The target is a C-type lysozyme inhibitor domain-containing protein from Pseudomonas.

Target sequence: MNRYKGAAALLGLFMLAGCAGKDYADSQEWNRWVCDSQAEVFWRYADSTHEKVDVRMGGSDIVHRLSQEPAGSGVLYSDGTLSLHTKGEEGLIYRTANDDLLGRGCKAP

Starting minibinder: MSELEILKEYVENHYEEFFKLYEKYMASAGEDSWLKAASKMGEELAEIIDVKDKKAVKRIIKTWAYLDRDELEEYLRQ

Backbone model:
Amino acid sequence: MNRYKGAAALLGLFMLAGCAGKDYADSQEWNRWVCDSQAEVFWRYADSTHEKVDVRMGGSDIVHRLSQEPAGSGVLYSDGTLSLHTKGEEGLIYRTANDDLLGRGCKAP
Amino acid sequence: MSELEILKEYVENHYEEFFKLYEKYMASAGEDSWLKAASKMGEELAEIIDVKDKKAVKRIIKTWAYLDRDELEEYLRQ
């Protein structure tokens, strides 16, 4: 009767593997974009549907998780602090509350 | 009808008024001020049209302003 012992071990292993599957973004490489001002923006998808992204400005440890919001063109990711607006392979990044532009023409070097 | 559809219909029926408002805000905006100009345009437009979500109007106008005018006009003809 090895099914009982094997099932318990597999269940335990799968539960521990839950730590390995904790956040989709942890398995994603950071995309590095450089803006016209030479500011750096690091971003990665935070879910498999691309509904959310993680974004970090160069020189900062702070990671913002932004969600898609309705937009007229391109894709707008936003939270209450930071907004990333992408169109094709480039974008702009700005402060959400006051529209202070942090970077434009941001794209892979 | 979505705010995007309402805005597209507004432009279709009020083309000259819309681009007069666009010129009011965007013609003198520079690299550092165009996003704020688009935001103010969106706020004014949201008071003109009858929509439930005025913040959506502002978001749409900001994302349209990332297009140059020729690109925007082409997009709106679709």

All structures here, and every shift toward or away from binding, are computed predictions that no experiment has checked.

What happens with D68A, which trims a loop aspartate from a binder that the model cannot yet place reliably on the target? Predicted binding hardly changes, and the starting design stays. The binder's new Ala68 finds no lasting partner on the target.

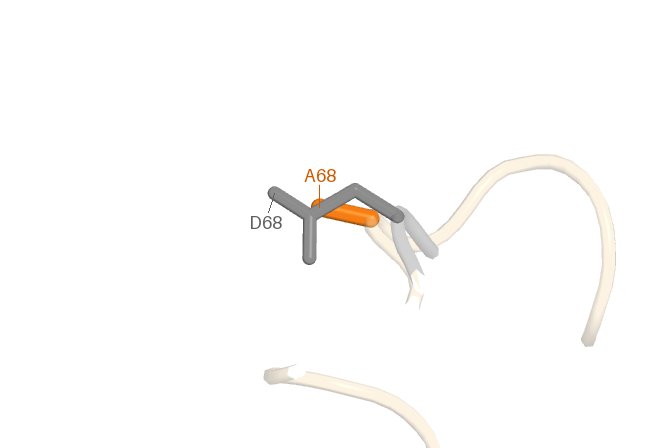
The D68A swap, with the old side chain gray and the new one orange; target residues, blue in close-ups, are too distant to appear here. Here and below, any dashes link polar atoms that lie close in one sampled model; the text goes by what most predictions agree on, which may be fewer bonds.

Can two aromatic swaps, S39Y in helix 3 and E71W in helix 5, help the still unplaced binder? The pair brings a predicted loss and is dropped. This mutant has no dependable binding position either, so there are no contacts to explain the result.

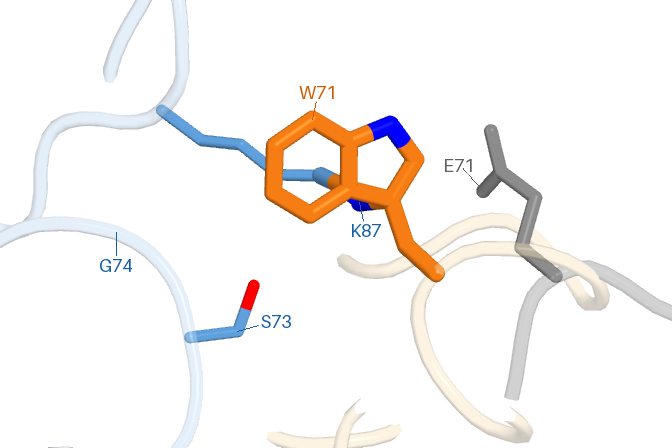
E71W beside the target's Ser73, Gly74 and Lys87.

How about K8R in helix 1 with W34F in helix 3, again at positions with no reliable contacts to go on? The predicted gain is large, and this mutant becomes the best design so far. The binder now settles onto the target, with its Phe34 against the target's Leu92, while its Arg8 makes no consistent contact. A phenyl ring on a leucine is a plausible hydrophobic foothold, though this mutant alone cannot divide the credit between the swaps.

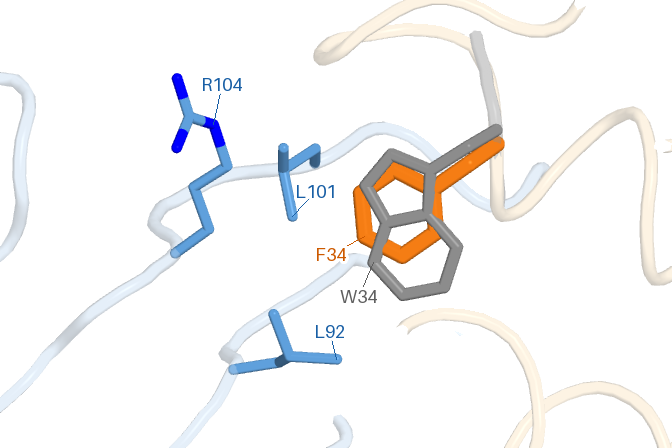
W34F with the target's Leu92, Leu101 and Arg104.

The binder's Tyr75, in helix 5, rests on the target's Gly72 and hydrogen-bonds to its backbone. What does Y75H do? By the model, the mutant is more likely to bind, so the swap is kept. His75 preserves the hydrogen bond and leans on the target's Ser73. The binder's Leu4 also reaches the target's Gly72, although some contacts elsewhere loosen. The smaller ring may fit this target loop more comfortably while still offering a polar group.

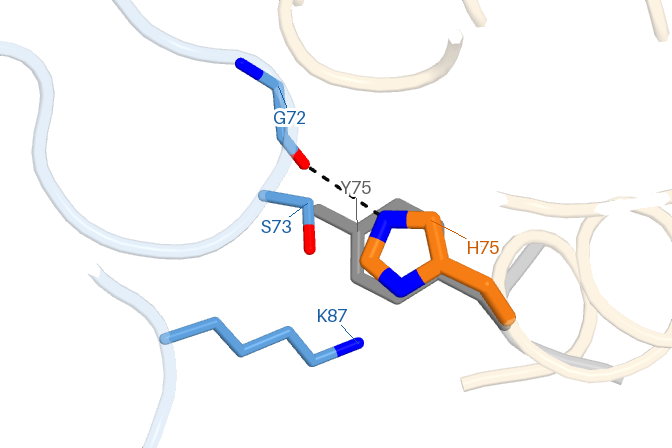
Y75H near the target's Gly72, Ser73 and Lys87.

With the binder's Phe34 now only grazing the target's Leu101 and Arg104, what comes of reversing it through F34W? A predicted loss follows, and phenylalanine stays. Trp34 lies against the target's Leu92 and Arg104, but the binder's Leu35 comes off that leucine and its Leu4 leaves the target's Gly72. The bigger ring seems to win contacts at its neighbours' expense. Since both designs carry Arg8, this comparison isolates a preference for phenylalanine.

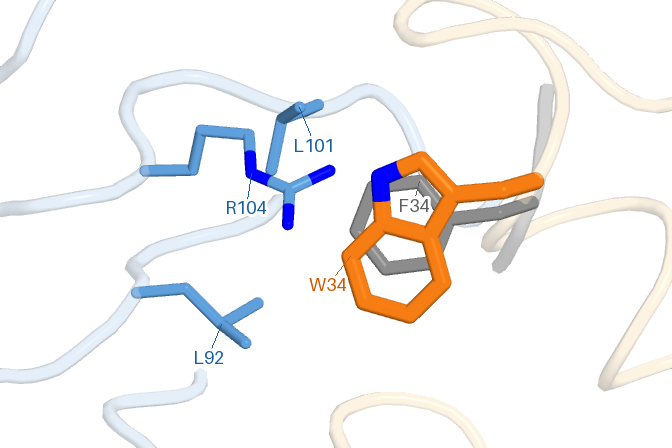
F34W among the target's Leu92, Leu101 and Arg104.

Glu31, in a binder loop, also just brushes the target's Leu101 and Arg104. Does shortening it with E31D matter? It yields a predicted gain and joins the best design so far. Asp31 sits against the target's Arg104 and forms a salt bridge with it, and the binder's Phe34 and Tyr66 both pick up the target's Leu92. The shorter acid may present its charge with less flexibility to give up on binding.

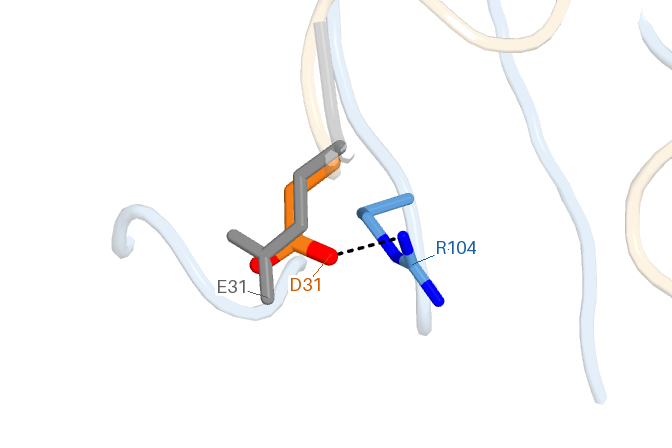
E31D and the target's Arg104.

Thr63, in the binder's helix 4, nestles against the target's Ala71, Leu76 and His85 and hydrogen-bonds to the backbone of its Gly72. What if T63I makes this side chain purely hydrophobic? The mutant is far less likely to bind, by the model, and is set aside. It can no longer be placed with confidence. Isoleucine keeps threonine's branching but adds bulk and lacks the hydroxyl, and either difference could upset a snug site.

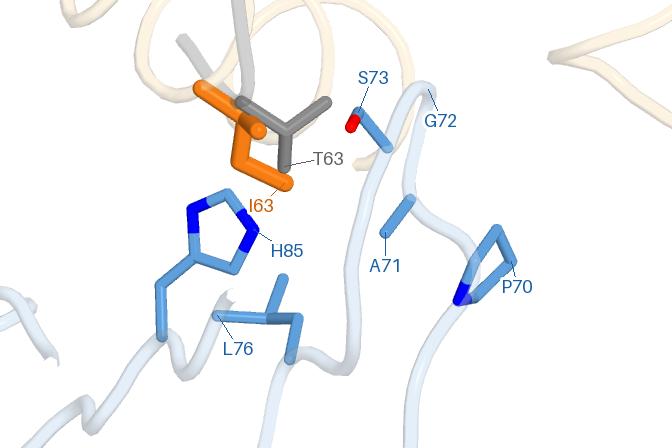
T63I amid the target's Pro70 to Ser73, Leu76 and His85.

Would a polar replacement for the same threonine, T63N, fare differently? It too gives a large predicted loss, so Thr63 remains. Asn63 still hydrogen-bonds to the target's Gly72 backbone and touches its Ala71 and His85, but misses its Leu76. A hydrogen bond is apparently not enough: the two mutants suggest that the site needs threonine's compact pairing of hydroxyl and methyl.

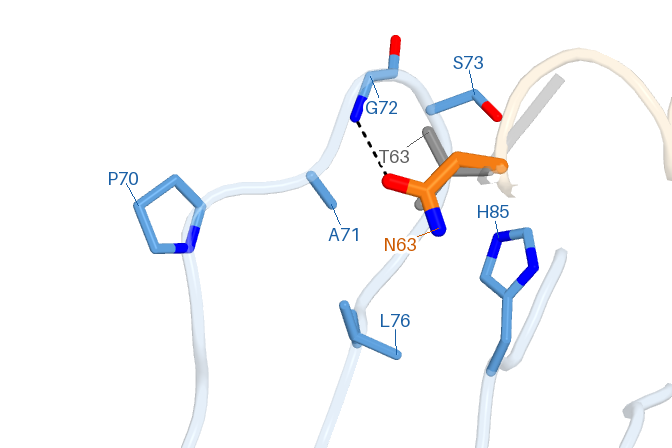
T63N with the target's Pro70 to Ser73, Leu76 and His85.

The binder's Ile60, also in helix 4, only skims the target's Gly72. What is the effect of removing a carbon with I60V? The model rates binding about equally likely, and isoleucine is retained. Val60 makes the same faint contact, which may be why the difference in size matters little.

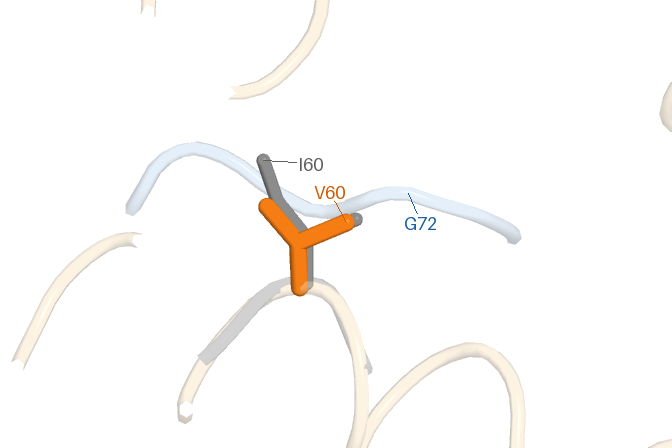
I60V next to the target's Gly72.

In helix 4, the binder's Lys62 lies along the target's Tyr94 and forms a salt bridge with its Asp99, while the binder's His75 holds the target's Gly72 and Ser73. How do K62E and H75S fare together? They produce a large predicted loss, and neither is kept. Glu62 hydrogen-bonds to the target's Tyr94 but puts a negative charge beside its Asp99, and Ser75 scarcely reaches its Gly72. Repulsion and the missing backbone hydrogen bond could each contribute.

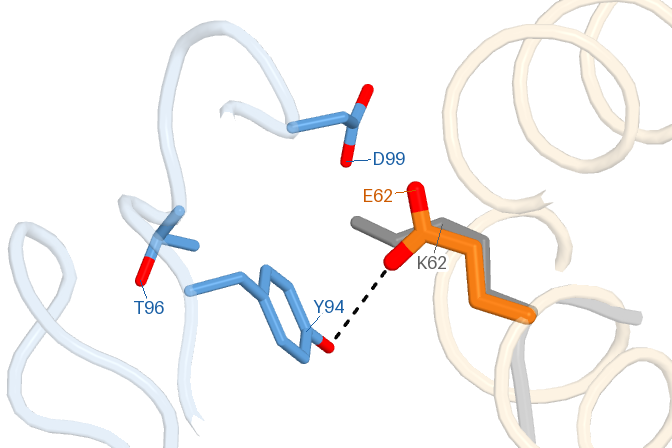
K62E facing the target's Tyr94, Thr96 and Asp99.

Arg59, in the binder's helix 4, contacts the target's Glu69 and Leu76 and hydrogen-bonds to the backbone of its Pro70. Where does R59L lead? To a predicted gain, making this the best design so far. Leu59 loses the hydrogen bond but keeps both packing partners, and the binder's Ala56 and Ile60 now meet the target's Pro70 and Ala71, respectively. A compact hydrophobic side chain probably lets the helix sit more closely against the target's loop.

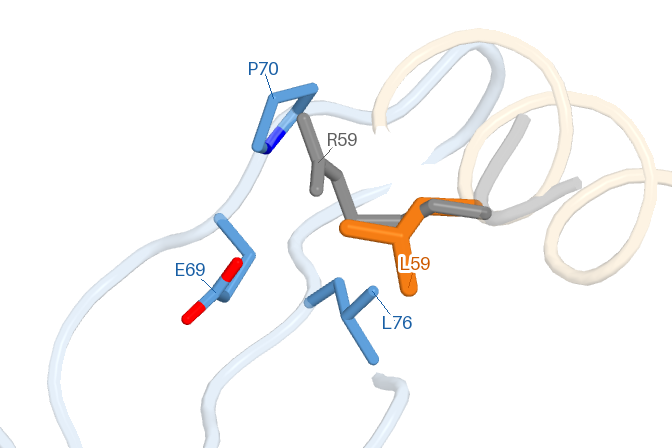
R59L alongside the target's Glu69, Pro70 and Leu76.

What does K62E do alone, with the binder's Lys62 still resting on the target's Tyr94 and paired with its Asp99? Binding becomes much less likely, by the model, and the lysine stays. No trustworthy arrangement of the complex emerges. The charge reversal is therefore damaging without any swap at position 75, most likely because it turns attraction to the target's Asp99 into repulsion.

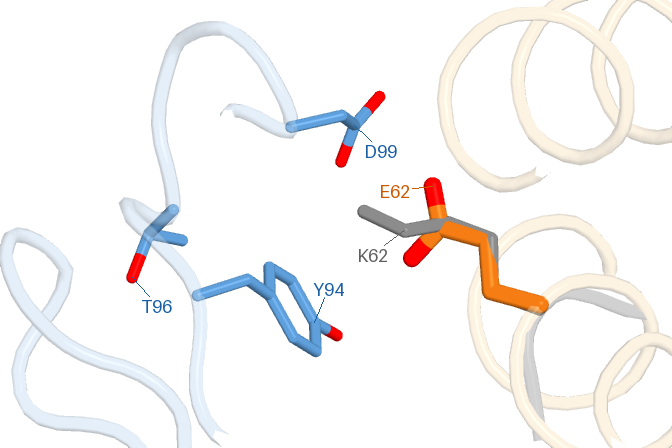
K62E laid onto the earlier design's pose, with the target's Tyr94, Thr96 and Asp99.

The binder's loop residue Tyr66 hydrogen-bonds to the target's Ser73 and lies against its His85 and Lys87. How does the model respond to Y66Q? Predicted binding is essentially level, and the swap is not adopted. Gln66 gives up those contacts and touches the target's Leu92 instead. Either the new contact compensates, or the tyrosine contributes less than its contacts suggest.

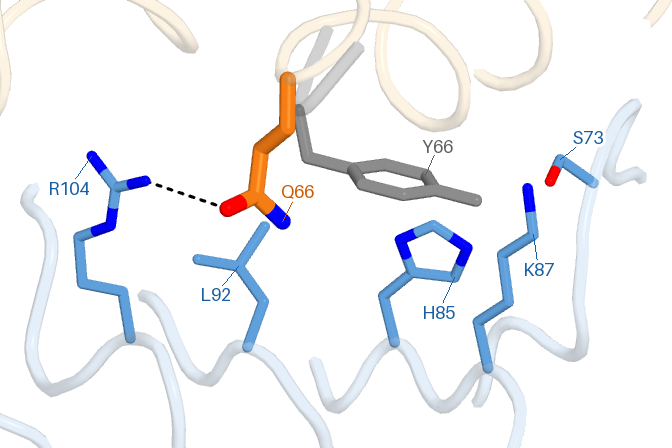
Y66Q with the target's Ser73, His85, Lys87, Leu92 and Arg104.

What about combining D31E, at the binder's salt bridge to the target's Arg104, with H75Q, at its hold on the target's Gly72 and Ser73? The result is a large predicted loss, so Asp31 and His75 remain. Glu31 keeps the salt bridge, while Gln75 touches the target's Ser73 but makes no hydrogen bond to its Gly72. That missing bond is a suspect. However, glutamate has already done worse than aspartate at position 31, so both swaps may share the cost.

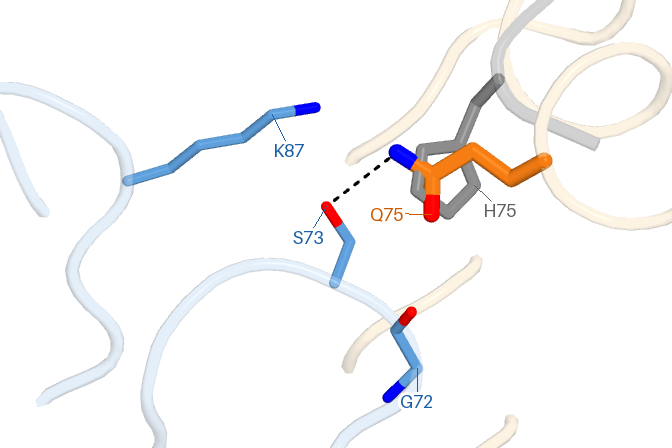
H75Q beside the target's Gly72, Ser73 and Lys87.

Trp64, in the binder's helix 4, covers the target's Gly72 and hydrogen-bonds to its backbone. Can a smaller ring take over through W64H? By the model, this mutant is far less likely to bind, and it is discarded. His64 touches the target's Gly72 and Ser73 without forming the hydrogen bond. Glycine leaves the backbone exposed, and tryptophan may have the breadth and reach to both cover it and bond to it.

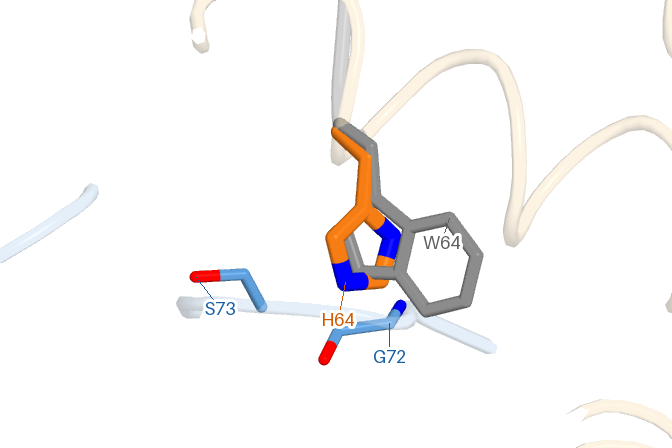
W64H at the target's Gly72 and Ser73.

What if W64T replaces that same tryptophan while Y66V replaces the binder's tyrosine at the target's Ser73, His85 and Lys87? The predicted loss is large, leaving the best design so far unchanged. The binder shifts position, both new side chains make only glancing contact, and its Lys36 loses the target's Asp99 and Asp100. The earlier single swaps point toward the missing tryptophan, though valine at position 66 is untested alone.

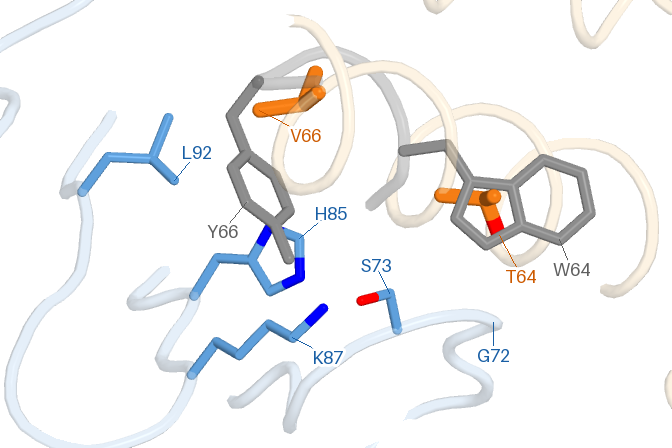
W64T and Y66V with the target's Gly72, Ser73, His85, Lys87 and Leu92.

In helix 4, the binder's Ala56 touches the target's Pro70, and its Leu59 touches the target's Glu69 and Leu76. How does the more polar pair A56S and L59R compare? It comes out as a predicted loss and is not carried forward. Arg59 recovers its hydrogen bond to the target's Pro70, but Ser56 has no stable contact and the binder's Ile60 leaves the target's Ala71. Undoing R59L could be enough to explain this, so serine's own effect is uncertain.

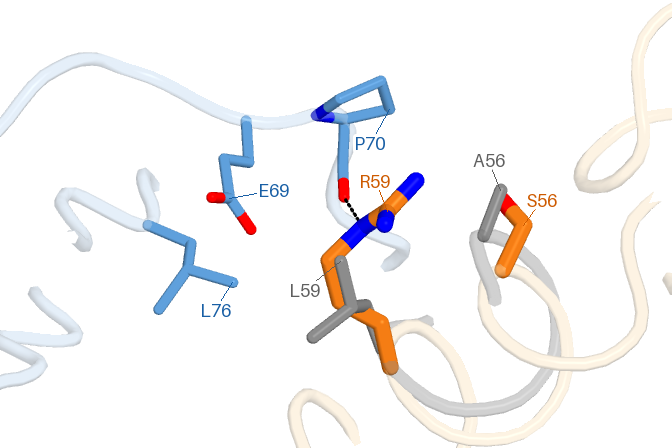
A56S and L59R near the target's Glu69, Pro70 and Leu76.

The binder's Lys55, in the same helix, has only a marginal contact with the target's Glu69. Does removing its charge with K55N make a difference? The model sees little either way, and lysine stays. Asn55 makes no persistent contact, consistent with a position at the edge of the interface.

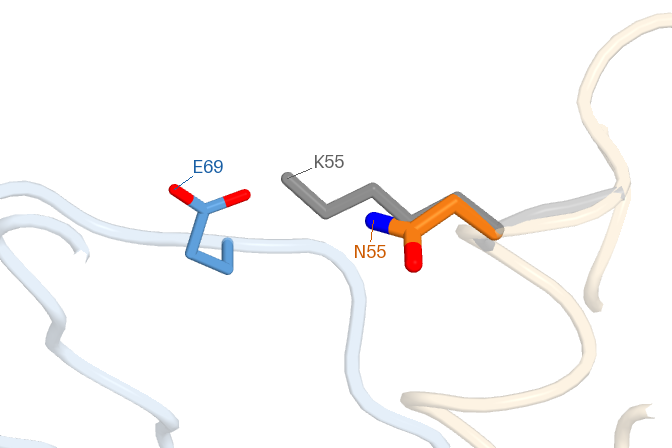
K55N and the target's Glu69.

What happens when A56R puts a long, charged side chain where the binder's Ala56 meets the target's Pro70? The mutant suffers a large predicted loss, and alanine is kept. Arg56 touches that proline, hydrogen-bonds to its backbone and forms a salt bridge with the target's Glu69, so its own contacts do not explain the outcome. Elsewhere, the binder's Ile60 leaves the target's Ala71 and its Leu35 leaves the target's Asp99, hinting that the extra bulk disturbs the wider fit.

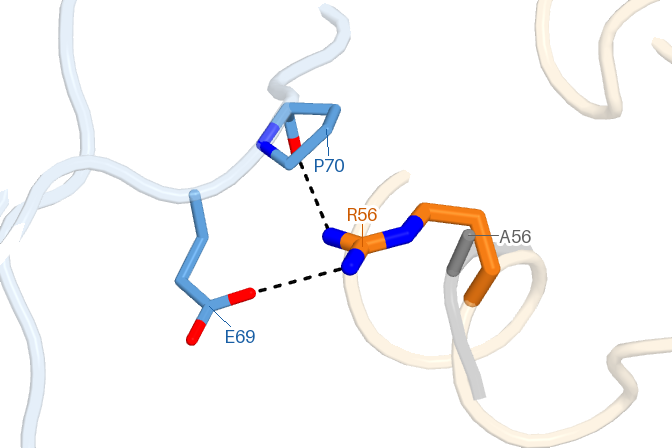
A56R against the target's Glu69 and Pro70.

The best design overall carries K8R, E31D, W34F, R59L and Y75H. By the model, it is far more likely to bind than the start, and its interface is predicted with confidence.

Final sequence: MSELEILREYVENHYEEFFKLYEKYMASAGDDSFLKAASKMGEELAEIIDVKDKKAVKLIIKTWAYLDRDELEEHLRQ

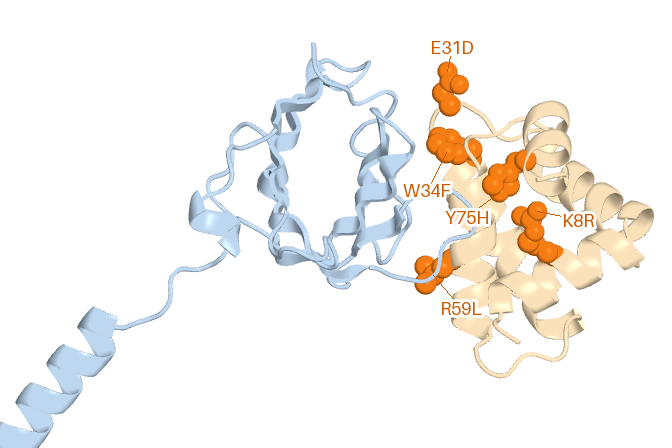
The whole final complex, with the target pale blue, the binder pale orange and the side chains that differ from the start as orange spheres.

So what does this target want? The predictions favor a close fit around its loop from Glu69 to Ser73, with the binder's Thr63, Trp64 and His75 all hydrogen-bonding to the target's Gly72 backbone. That calls for a small, branched hydroxyl side chain at binder position 63, a broad ring that donates a hydrogen bond at 64, and a compact polar ring at 75. Nearby, alanine at 56 suits the target's Pro70, and leucine at 59 suits its Leu76.

Beyond that loop, the predictions favor moderate hydrophobic bulk and matched charges. The binder's Phe34 and Leu35 cover the target's Leu92, while its Asp31, Lys36 and Lys62 pair with the target's Arg104, Asp100 and Asp99, respectively. Binder positions 55, 60 and 66 tolerate the single swaps tried there.

The model disfavors an acid at binder position 62, isoleucine or asparagine at 63, a smaller ring at 64, tryptophan at 34 and arginine at 56 or 59. On this surface, an extra salt bridge or hydrogen bond appears to be a poor trade when it loosens the packing around it.